# Antibody mutations against an NYN domain-containing protein

Target, an NYN domain-containing protein: MKTIVLIDGGHLRVLARQAGLIYDADLIEAVGLGCVDRAEALIRIQYYDCVPFNGVVRLPVTGVERDFAGTDRWLYDLSERDYMMVRLGTLKFRGFKPRALPLAPGLTDDDFRPDFEQRGLDLRIGLDIADIVSQRSAERLIWVTGDPGLAPAFEHARQRGLQVIVVTFPGQRVPPELLWAADVNRRMEWPAN

Starting Fv, numbered sequentially along each chain: VH: QVQLKQSGAELMKPGASVKISCKATGYNVADYYMEWVKQRPGHGLEWIGEILTKLDIINYNEKFKGKATLTADTSSNTAYMQLSSLTSEDSAVYYCARGPDYDSYYRGNGPFEFWGQGTSVTVSS VL: DIQLTQSPASLSASVGETVTITCRASGNAYDFIAWYQQKQGKSPQLLVYNADNLEDGVPSRFSGSGSGTQYSLKINSLQPEDFGNYYCQHNNNGRHTFGGGTKLELK

Co-folded model of the target and the binder:
């Protein structure tokens, strides 16, 4: 069966770090290839992530300027690997949120965290799934994530006759909503790191 | 203002264990990676491991697995490193350092921004 | 693991000179390189992160550069307070490594 793998980079990163693994392009590639059965015809691995936010913001208590400067060169290396398609959203800085409520007196800048909103990523995933369905470019979708937020898009694919496989790892806390959106729960061991 | 205050110097016998504390002020210790670093006299810096209690993450340099144990007590805002089965090779200055927060745009690749003053451990021969 | 080789291991220079310290990675570090200064008897202090971003409060005479496997720290117009040890570091998500260090001494 023709198979496309969809990887949620944000959630895979957290899962890998909780498992004590180094998160890099080699791990992502090994996960994408390793979640495919030998009887499945892999068409493409679609990796979804956001480029780092770059810009200057004012810290919430002191007003001191902070320069957010990240790098995305490793994403370009990932995009050059066989089967790999990297799909990028953007991060928008939305201000600072308190780390805990209610607020205590004597706050410092570190009592707040930056609030980054992912823009375009969920829409990109949804459009890509809709295109896969309409073009019949795959018969099976393999979903690598820990977040059920896109379950409706995968439910749509199922309603249109695609099989949906969710990949889960040892020790992962799996929300029921992920399992309900999938035809198969494929348990996978972490690749050697 | 962020500060990391480490426990005082230790003179230890071979085979003993030592527990170094790192008390954080100016932030919640649960929200940031706490990094641990070894420096022998006249030598460079060597990463030991990290702990992030918010996400239940503890990572060790392979060289230090079985030697070092990292914990944190969020109620006292203090991180700890225990070194076991001490030998003369463990004589060094040990630092704690604050790495990125759990929700960092660094995606876990961030630098060690604030450092403790260091704790000297001397293992007698 | 990415291994880091710093050069030179020691360097003598005069106040007002410009110096460059290099850090070679055993594989692509993807700009996840930080630089630290450590003065005698003190803890390290962050200077640069992500290869070329200056930490807040660090003088503009410090700059980082590089990509791939080759990175450098440049100090323009050395000041008396700049003498000490310098370390590069690779920050890999879940693994961190340090270079061997460079001792910068007054000539």
């Amino acid at each position: 069966m023709k198979t496309i793998v969809l990887i949620d980079g944000g959630h895979l990163r957290v899962l890998a770090r909780q498992a004590g693994l180094i998160y890099d392009a080699d791990l992502i590639e090994a996960v994408g290839l390793g979640c495919v059965d030998r009887a499945e015809a892999l068409i493409r691995i679609q990796y979804y992530d956001c480029v780092p936010f770059n810009g200057v913001v004012r810290l919430p208590v002191t007003g001191v300027e902070r320069d957010f400067a990240g790098t995305d060169r490793w994403l370009y290396d990932l995009s050059e690997r066989d089967y790999m398609m990297v799909r990028l959203g953007t991060l928008k800085f939305r201000g600072f949120k308190p780390r805990a409520l209610p607020l205590a007196p004597g706050l410092t800048d570190d009592d707040f965290r930056p609030d980054f909103e992912q823009r375009g990523l969920d829409l990109r995933i949804g459009l890509d799934i809709a295109d896969i369905v309409s073009q019949r470019s795959a018969e099976r979708l393999i979903w690598v994530t820990g977040d059920p937020g896109l379950a409706p898009a995968f439910e749509h694919a199922r309603q249109r006759g695609l099989q949906v496989i969710v990949v889960t790892f040892p020790g992962q806390r799996v929300p029921p909503e992920l399992l309900w959106a999938a035809d198969v729960n494929r348990r996978m061991e972490w690749p050697a790191n | 203002q962020v500060q990391l205050k480490q426990s005082g110097a230790e003179l230890m016998k071979p085979g003993a264990s030592v527990k170094i504390s790192c008390k954080a002020t100016g932030y919640n210790v649960a929200d940031y990676y706490m990094e641990w670093v070894k420096q022998r006299p006249g030598h460079g810096l060597e990463w030991i491991g990290e702990i992030l209690t918010k996400l239940d993450i503890i990572n060790y340099n392979e060289k230090f697995k079985g030697k070092a144990t990292l914990t944190a007590d969020t109620s006292s805002n203090t991180a700890y490193m225990q070194l076991s089965s001490l030998t003369s090779e463990d004589s060094a200055v040990y630092y704690c350092a604050r790495g990125p927060d759990y929700d960092s745009y660094y995606r876990g690749n961030g630098p060690f921004e604030f450092w403790g003053q260091g704790t000297s451990v001397t293992v007698s021969s | 693991d990415i291994q880091l080789t710093q050069s030179p291991a020691s360097l003598s220079a005069s106040v007002g000179e410009t110096v460059t310290i290099t850090c070679r990675a055993s594989g692509n570090a993807y700009d996840f390189i930080a630089w630290y200064q450590q003065k005698q008897g003190k803890s390290p202090q962050l200077l640069v992160y992500n290869a070329d971003n200056l930490e807040d409060g660090v003088p503009s005479r410090f700059s980082g550069s590089g990509s791939g496997t080759q990175y450098s720290l440049k100090i323009n117009s050395l000041q008396p307070e700049d003498f000490g040890n310098y370390y590069c570091q690779h920050n890999n998500n879940g693994r961190h490594t340090f270079g061997g260090g460079t001792k910068l001494e007054l000539k």

All structures and outcomes here are model predictions, untested by experiment.

## VH Asn59 to Tyr, VL Asp31 to Gln

Problem: How do these CDR-H2 and CDR-L1 mutations compare with the starting reference?

Solution: Predicted affinity is far lower. VH Asn59 only grazes the target, whereas VL Asp31 packs against target Thr71 and salt-bridges Arg73. The candidate has no reliable pose, and neither mutation can be singled out.

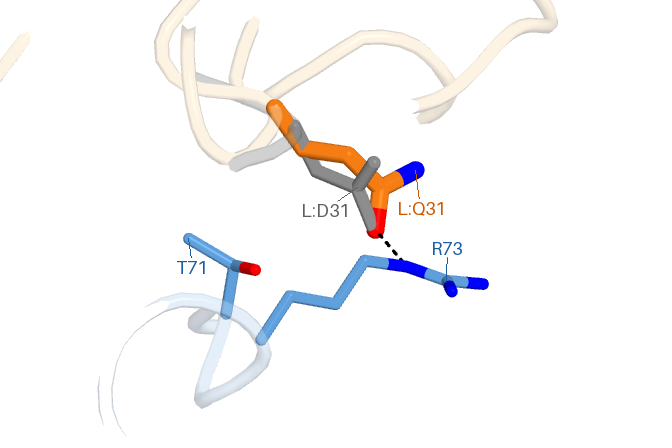
VL Asp31 (old, gray) to Gln (new, orange), with target Thr71 and Arg73 (blue). Here and below, any dashes link polar atoms that lie close in one sampled model; a bond that most other predictions lack is treated as absent in the text.

## VH Asp103 to Glu

Problem: What does one extra methylene do in CDR-H3?

Solution: The modelled interaction gets much weaker, leaving no dependable pose. VH Asp103 salt-bridges target Arg113. Glu keeps the charge, so its longer reach may be the difficulty.

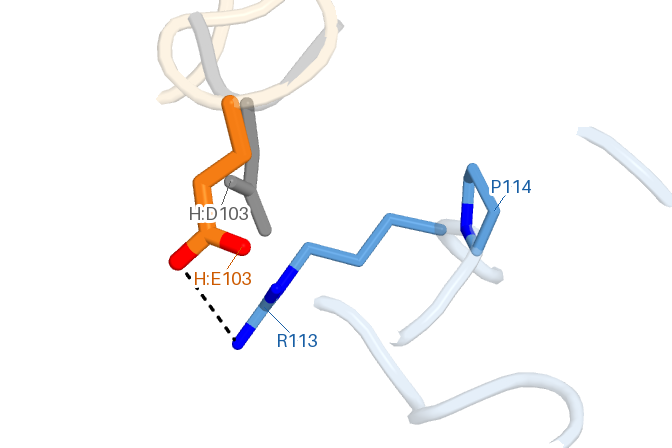
VH Asp103 to Glu, with target Arg113 and Pro114.

## VH Ile57 to Thr

Problem: How does a smaller, polar residue fare in CDR-H2?

Solution: Predicted affinity is higher, making this the reference. Ile packs against target Arg17 and Gln18, Thr against Gln18 alone. Arg17 loses a hydrogen bond from VL Asn93 but gains one from VH Asn59 and a salt bridge with VH Glu35, perhaps given room by Thr.

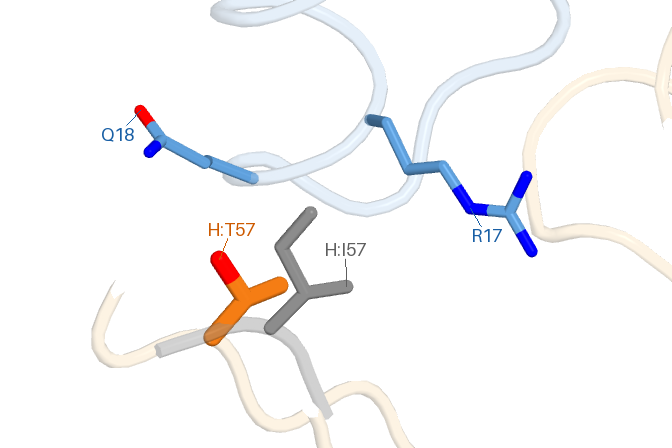
VH Ile57 to Thr, with target Arg17 and Gln18.

## VL Tyr30 to Met, Asp31 to Tyr, His90 to Phe

Problem: What follows from making CDR-L1 and CDR-L3 more hydrophobic?

Solution: Predicted affinity is about unchanged, so the reference stays. VL Met30 gives up target Trp74 and Asp77 but reaches Ala25. VL Tyr31 packs against target Arg73 without a salt bridge, and VL Phe90 improves on a glancing contact with target Ile22. New packing may offset lost polar bonds.

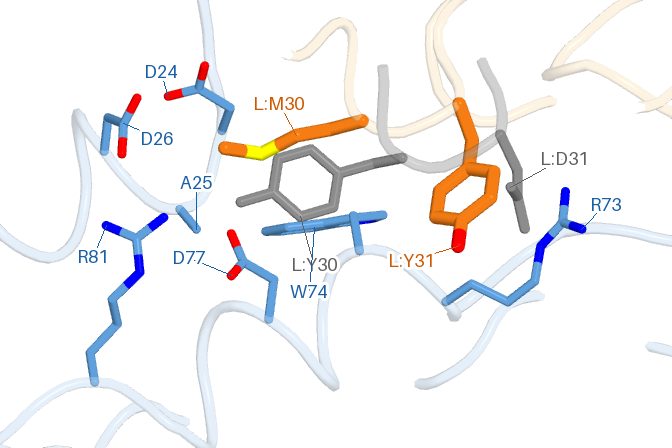
VL Tyr30 to Met and Asp31 to Tyr, with target Asp24, Arg73, Trp74 and Asp77.

## VH Asp31 to Ser, VL Tyr30 to Trp

Problem: What happens when CDR-H1 loses an acid and CDR-L1 gains a larger ring?

Solution: The pair is expected to hurt. VH Ser31 loosens contact with target Arg99. VL Trp30 still packs against target Trp74 but lacks Tyr's hydroxyl and loses the hydrogen bond to Asp77. Either could contribute.

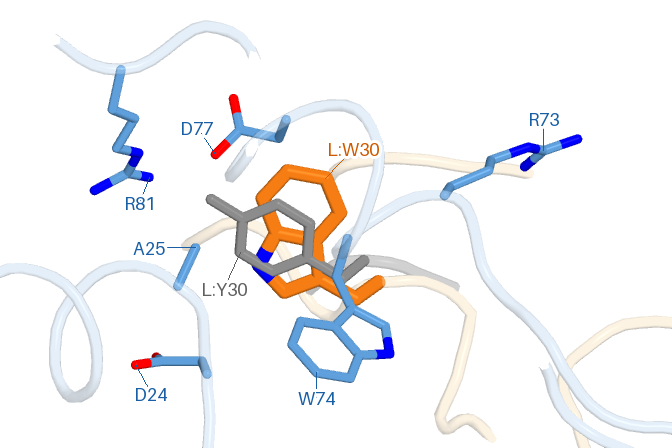
VL Tyr30 to Trp, with target Asp24, Trp74 and Asp77.

## VL Asp31 to Met

Problem: How does a flexible, nonpolar side chain fare here in CDR-L1?

Solution: This is predicted to destabilize the complex severely, and no trustworthy pose emerges. Met cannot reproduce Asp's salt bridge with target Arg73. Yet the earlier Tyr candidate tolerates that loss, possibly through ring packing or its accompanying mutations.

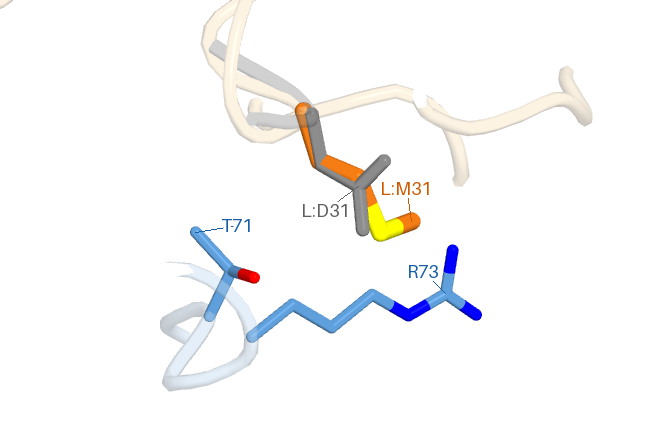
VL Asp31 to Met, overlaid on the reference pose, with target Thr71 and Arg73.

## VL Asn93 to Gln

Problem: What does lengthening this CDR-L3 amide do?

Solution: The modelled interaction gets weaker. Asn hydrogen-bonds to the target backbone at Arg13 and Leu21, while Gln keeps only the Arg13 bond. Neighboring VL Arg95 also loses packing, suggesting that the shorter amide fits better.

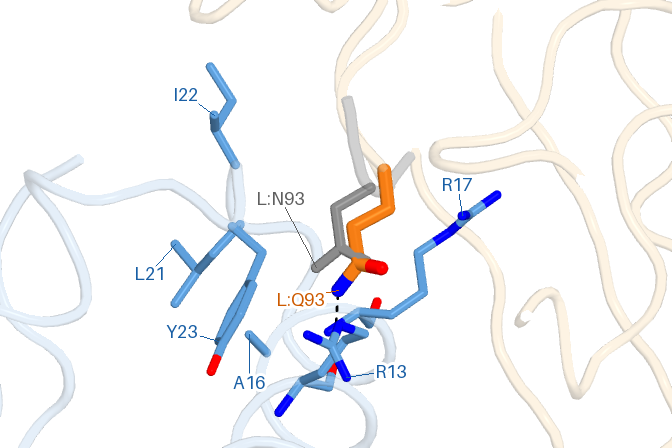
VL Asn93 to Gln, with target Arg13, Arg17, Leu21 and Tyr23.

## VH Thr57 to Ile, VH Arg107 to Phe, VL Gly94 to Ala

Problem: What comes of a CDR-H2 reversion plus two nonpolar CDR3 mutations?

Solution: Together they are predicted to stabilize the complex and become the reference. VH Ile57, like Thr, packs against target Gln18. VH Phe107 makes no stable contact but removes a positive charge near target Arg66. VL Ala94 adds packing against target Arg17 and Gly20. Less repulsion and closer packing are both plausible causes.

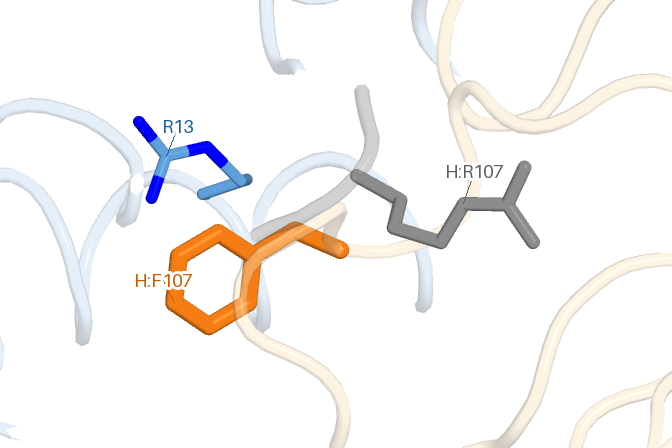
VH Arg107 to Phe, with target Arg13 and the old binder overlaid on the new pose.

## VH Asp101 to His, VL Asn92 to Ser

Problem: How do these CDR-H3 and CDR-L3 mutations affect the complex?

Solution: Predicted affinity is much lower. VH Asp101 salt-bridges target Arg99 and Arg113, and His holds neither. VL Ser92 keeps target Ile22 but loses Asn's hydrogen bond to the Tyr23 backbone. Both losses may matter.

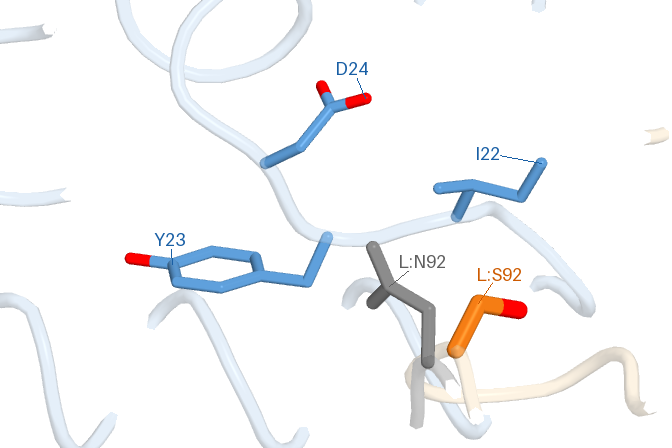
VL Asn92 to Ser, with target Ile22, Tyr23 and Asp24.

## VH Phe107 to Tyr, VL Ala94 to Gly

Problem: What if CDR-H3 gains a hydroxyl while CDR-L3 loses a methyl?

Solution: The combination is expected to hurt badly. VH Tyr107 finds packing against target Phe68, Pro114 and Phe116, but VL Gly94 loses target Arg17 and Gly20, and VL Asn93 drops its backbone bond to Arg17. A looser CDR-L3 may outweigh the gain, though neither mutation is isolated.

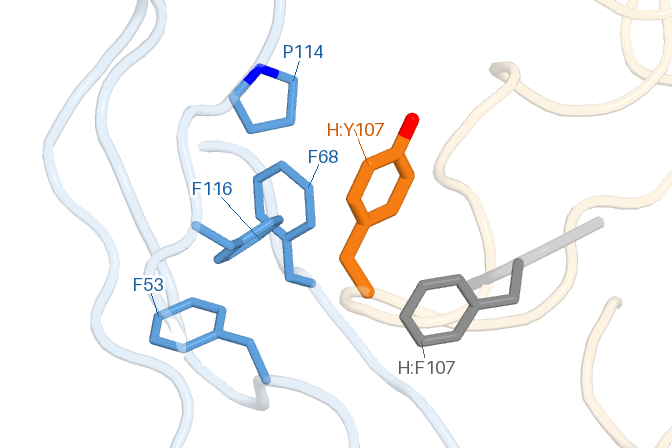
VH Phe107 to Tyr, with target Phe68, Pro114 and Phe116 and the old binder overlaid on the new pose.

## VL Asn92 to Phe

Problem: How does an aromatic ring compare with this CDR-L3 amide?

Solution: The modelled interaction gets far weaker. Like Ser, Phe retains target Ile22 but loses Tyr23 packing and the backbone hydrogen bond. Asn probably supplies the right combination of length and polarity.

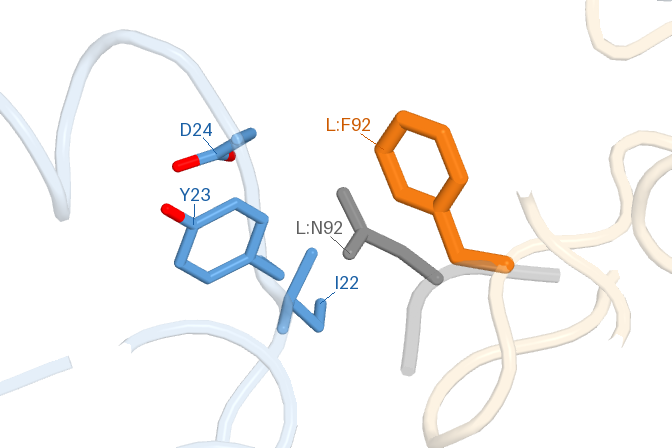
VL Asn92 to Phe, with target Ile22, Tyr23 and Asp24.

## VH Tyr33 to Arg, VL Asn53 to Leu

Problem: What do a CDR-H1 charge and a CDR-L2 hydrophobe do together?

Solution: They are predicted to destabilize the complex greatly, with no reliable pose. VH Tyr33 packs against and hydrogen-bonds to target Arg17, which another Arg might repel. VL Asn53 only brushes target Ala69, but Leu cannot be excluded as a cause.

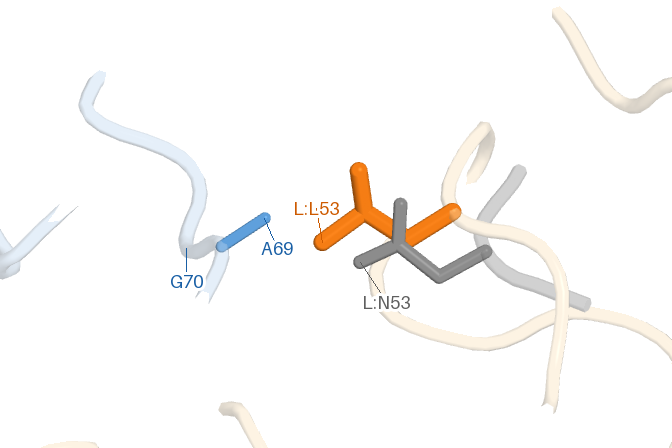
VL Asn53 to Leu, with target Ala69 and Gly70.

## VH Tyr27 to Ser, Ser104 to Asp

Problem: What follows from trimming CDR-H1 and adding an acid to CDR-H3?

Solution: The pair is expected to help and becomes the reference. VH Ser27 hydrogen-bonds to target Asp110, which Tyr merely skims. VH Asp104 grazes target Arg17, while neighboring VH Tyr105 gains target Arg66, Phe68 and Phe116. The new bond, a shifted loop, or both may be responsible.

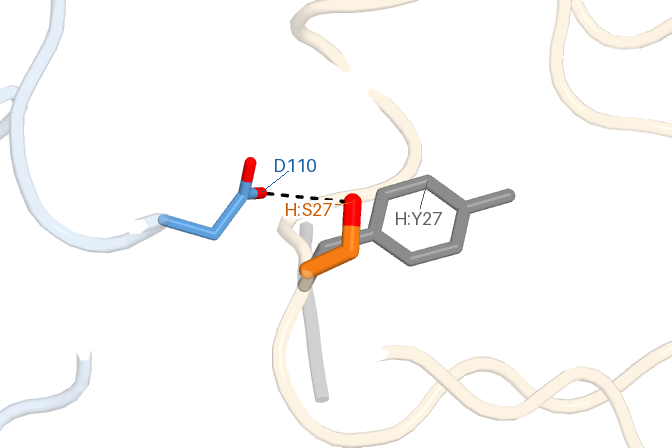
VH Tyr27 to Ser, with target Asp110.

## VH Asp31 to Ser, Tyr102 to Glu

Problem: What does moving a negative charge from CDR-H1 to CDR-H3 do?

Solution: Predicted affinity stays about level, and the reference stands. VH Ser31 forfeits a salt bridge with target Arg99. VH Glu102 trades Tyr's packing and hydrogen bond with target Arg113 for salt bridges to both arginines. The exchanges may cancel.

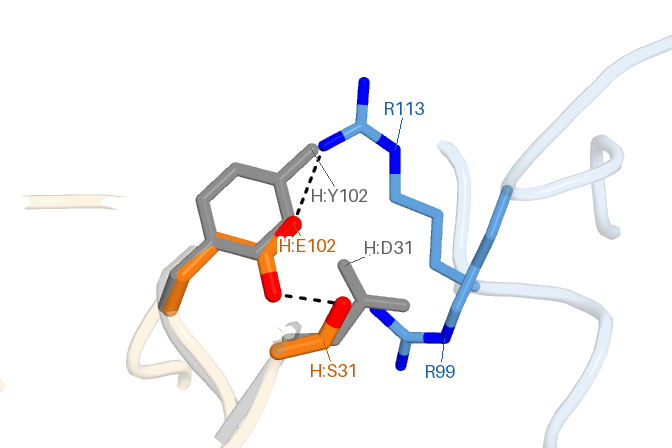
VH Tyr102 to Glu and Asp31 to Ser, with target Arg99 and Arg113.

## The resulting design

The best design carries VH Tyr27 to Ser, Ser104 to Asp and Arg107 to Phe, plus VL Gly94 to Ala. Its predicted affinity is far higher than at the start.

Final Fv: VH: QVQLKQSGAELMKPGASVKISCKATGSNVADYYMEWVKQRPGHGLEWIGEILTKLDIINYNEKFKGKATLTADTSSNTAYMQLSSLTSEDSAVYYCARGPDYDDYYFGNGPFEFWGQGTSVTVSS VL: DIQLTQSPASLSASVGETVTITCRASGNAYDFIAWYQQKQGKSPQLLVYNADNLEDGVPSRFSGSGSGTQYSLKINSLQPEDFGNYYCQHNNNARHTFGGGTKLELK

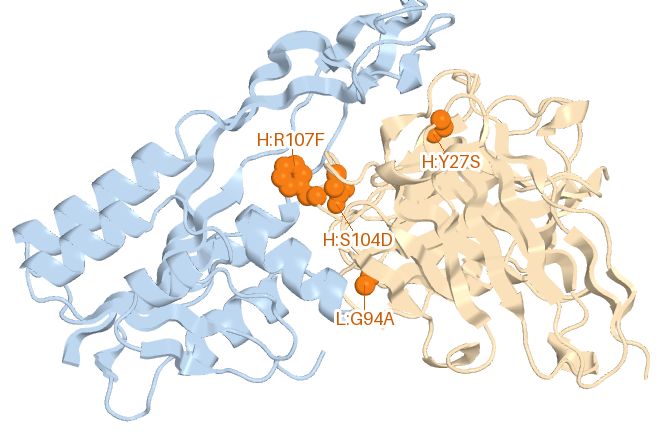
The final complex, target pale blue and binder pale orange, with side chains differing from the start as orange spheres.

## What this target wants

The predictions favor acids facing the target's arginines: VH Glu35 and Glu50 at Arg17, VH Asp101 and Asp103 in the Arg99 and Arg113 patch, and VL Asp31 at Arg73. Target Asp110 pairs with VH Arg98 and the small hydroxyl of VH Ser27.

Along target Arg13 to Tyr23, they favor short amides at VL Asn92 and Asn93 for backbone hydrogen bonds, with VL Ala94 for packing. Aromatics complete the modelled interface: VH Tyr33 at target Arg17, VL Tyr30 and Phe32 at target Trp74, VH Tyr105 at target Phe68 and Phe116, and VH Phe107, which now packs against target Arg13, Val51 and Leu91.

They argue against lengthening VH Asp103 or VL Asn93, replacing VL Asn92, removing salt bridges without compensation and, more tentatively, placing positive charges beside the target's arginines.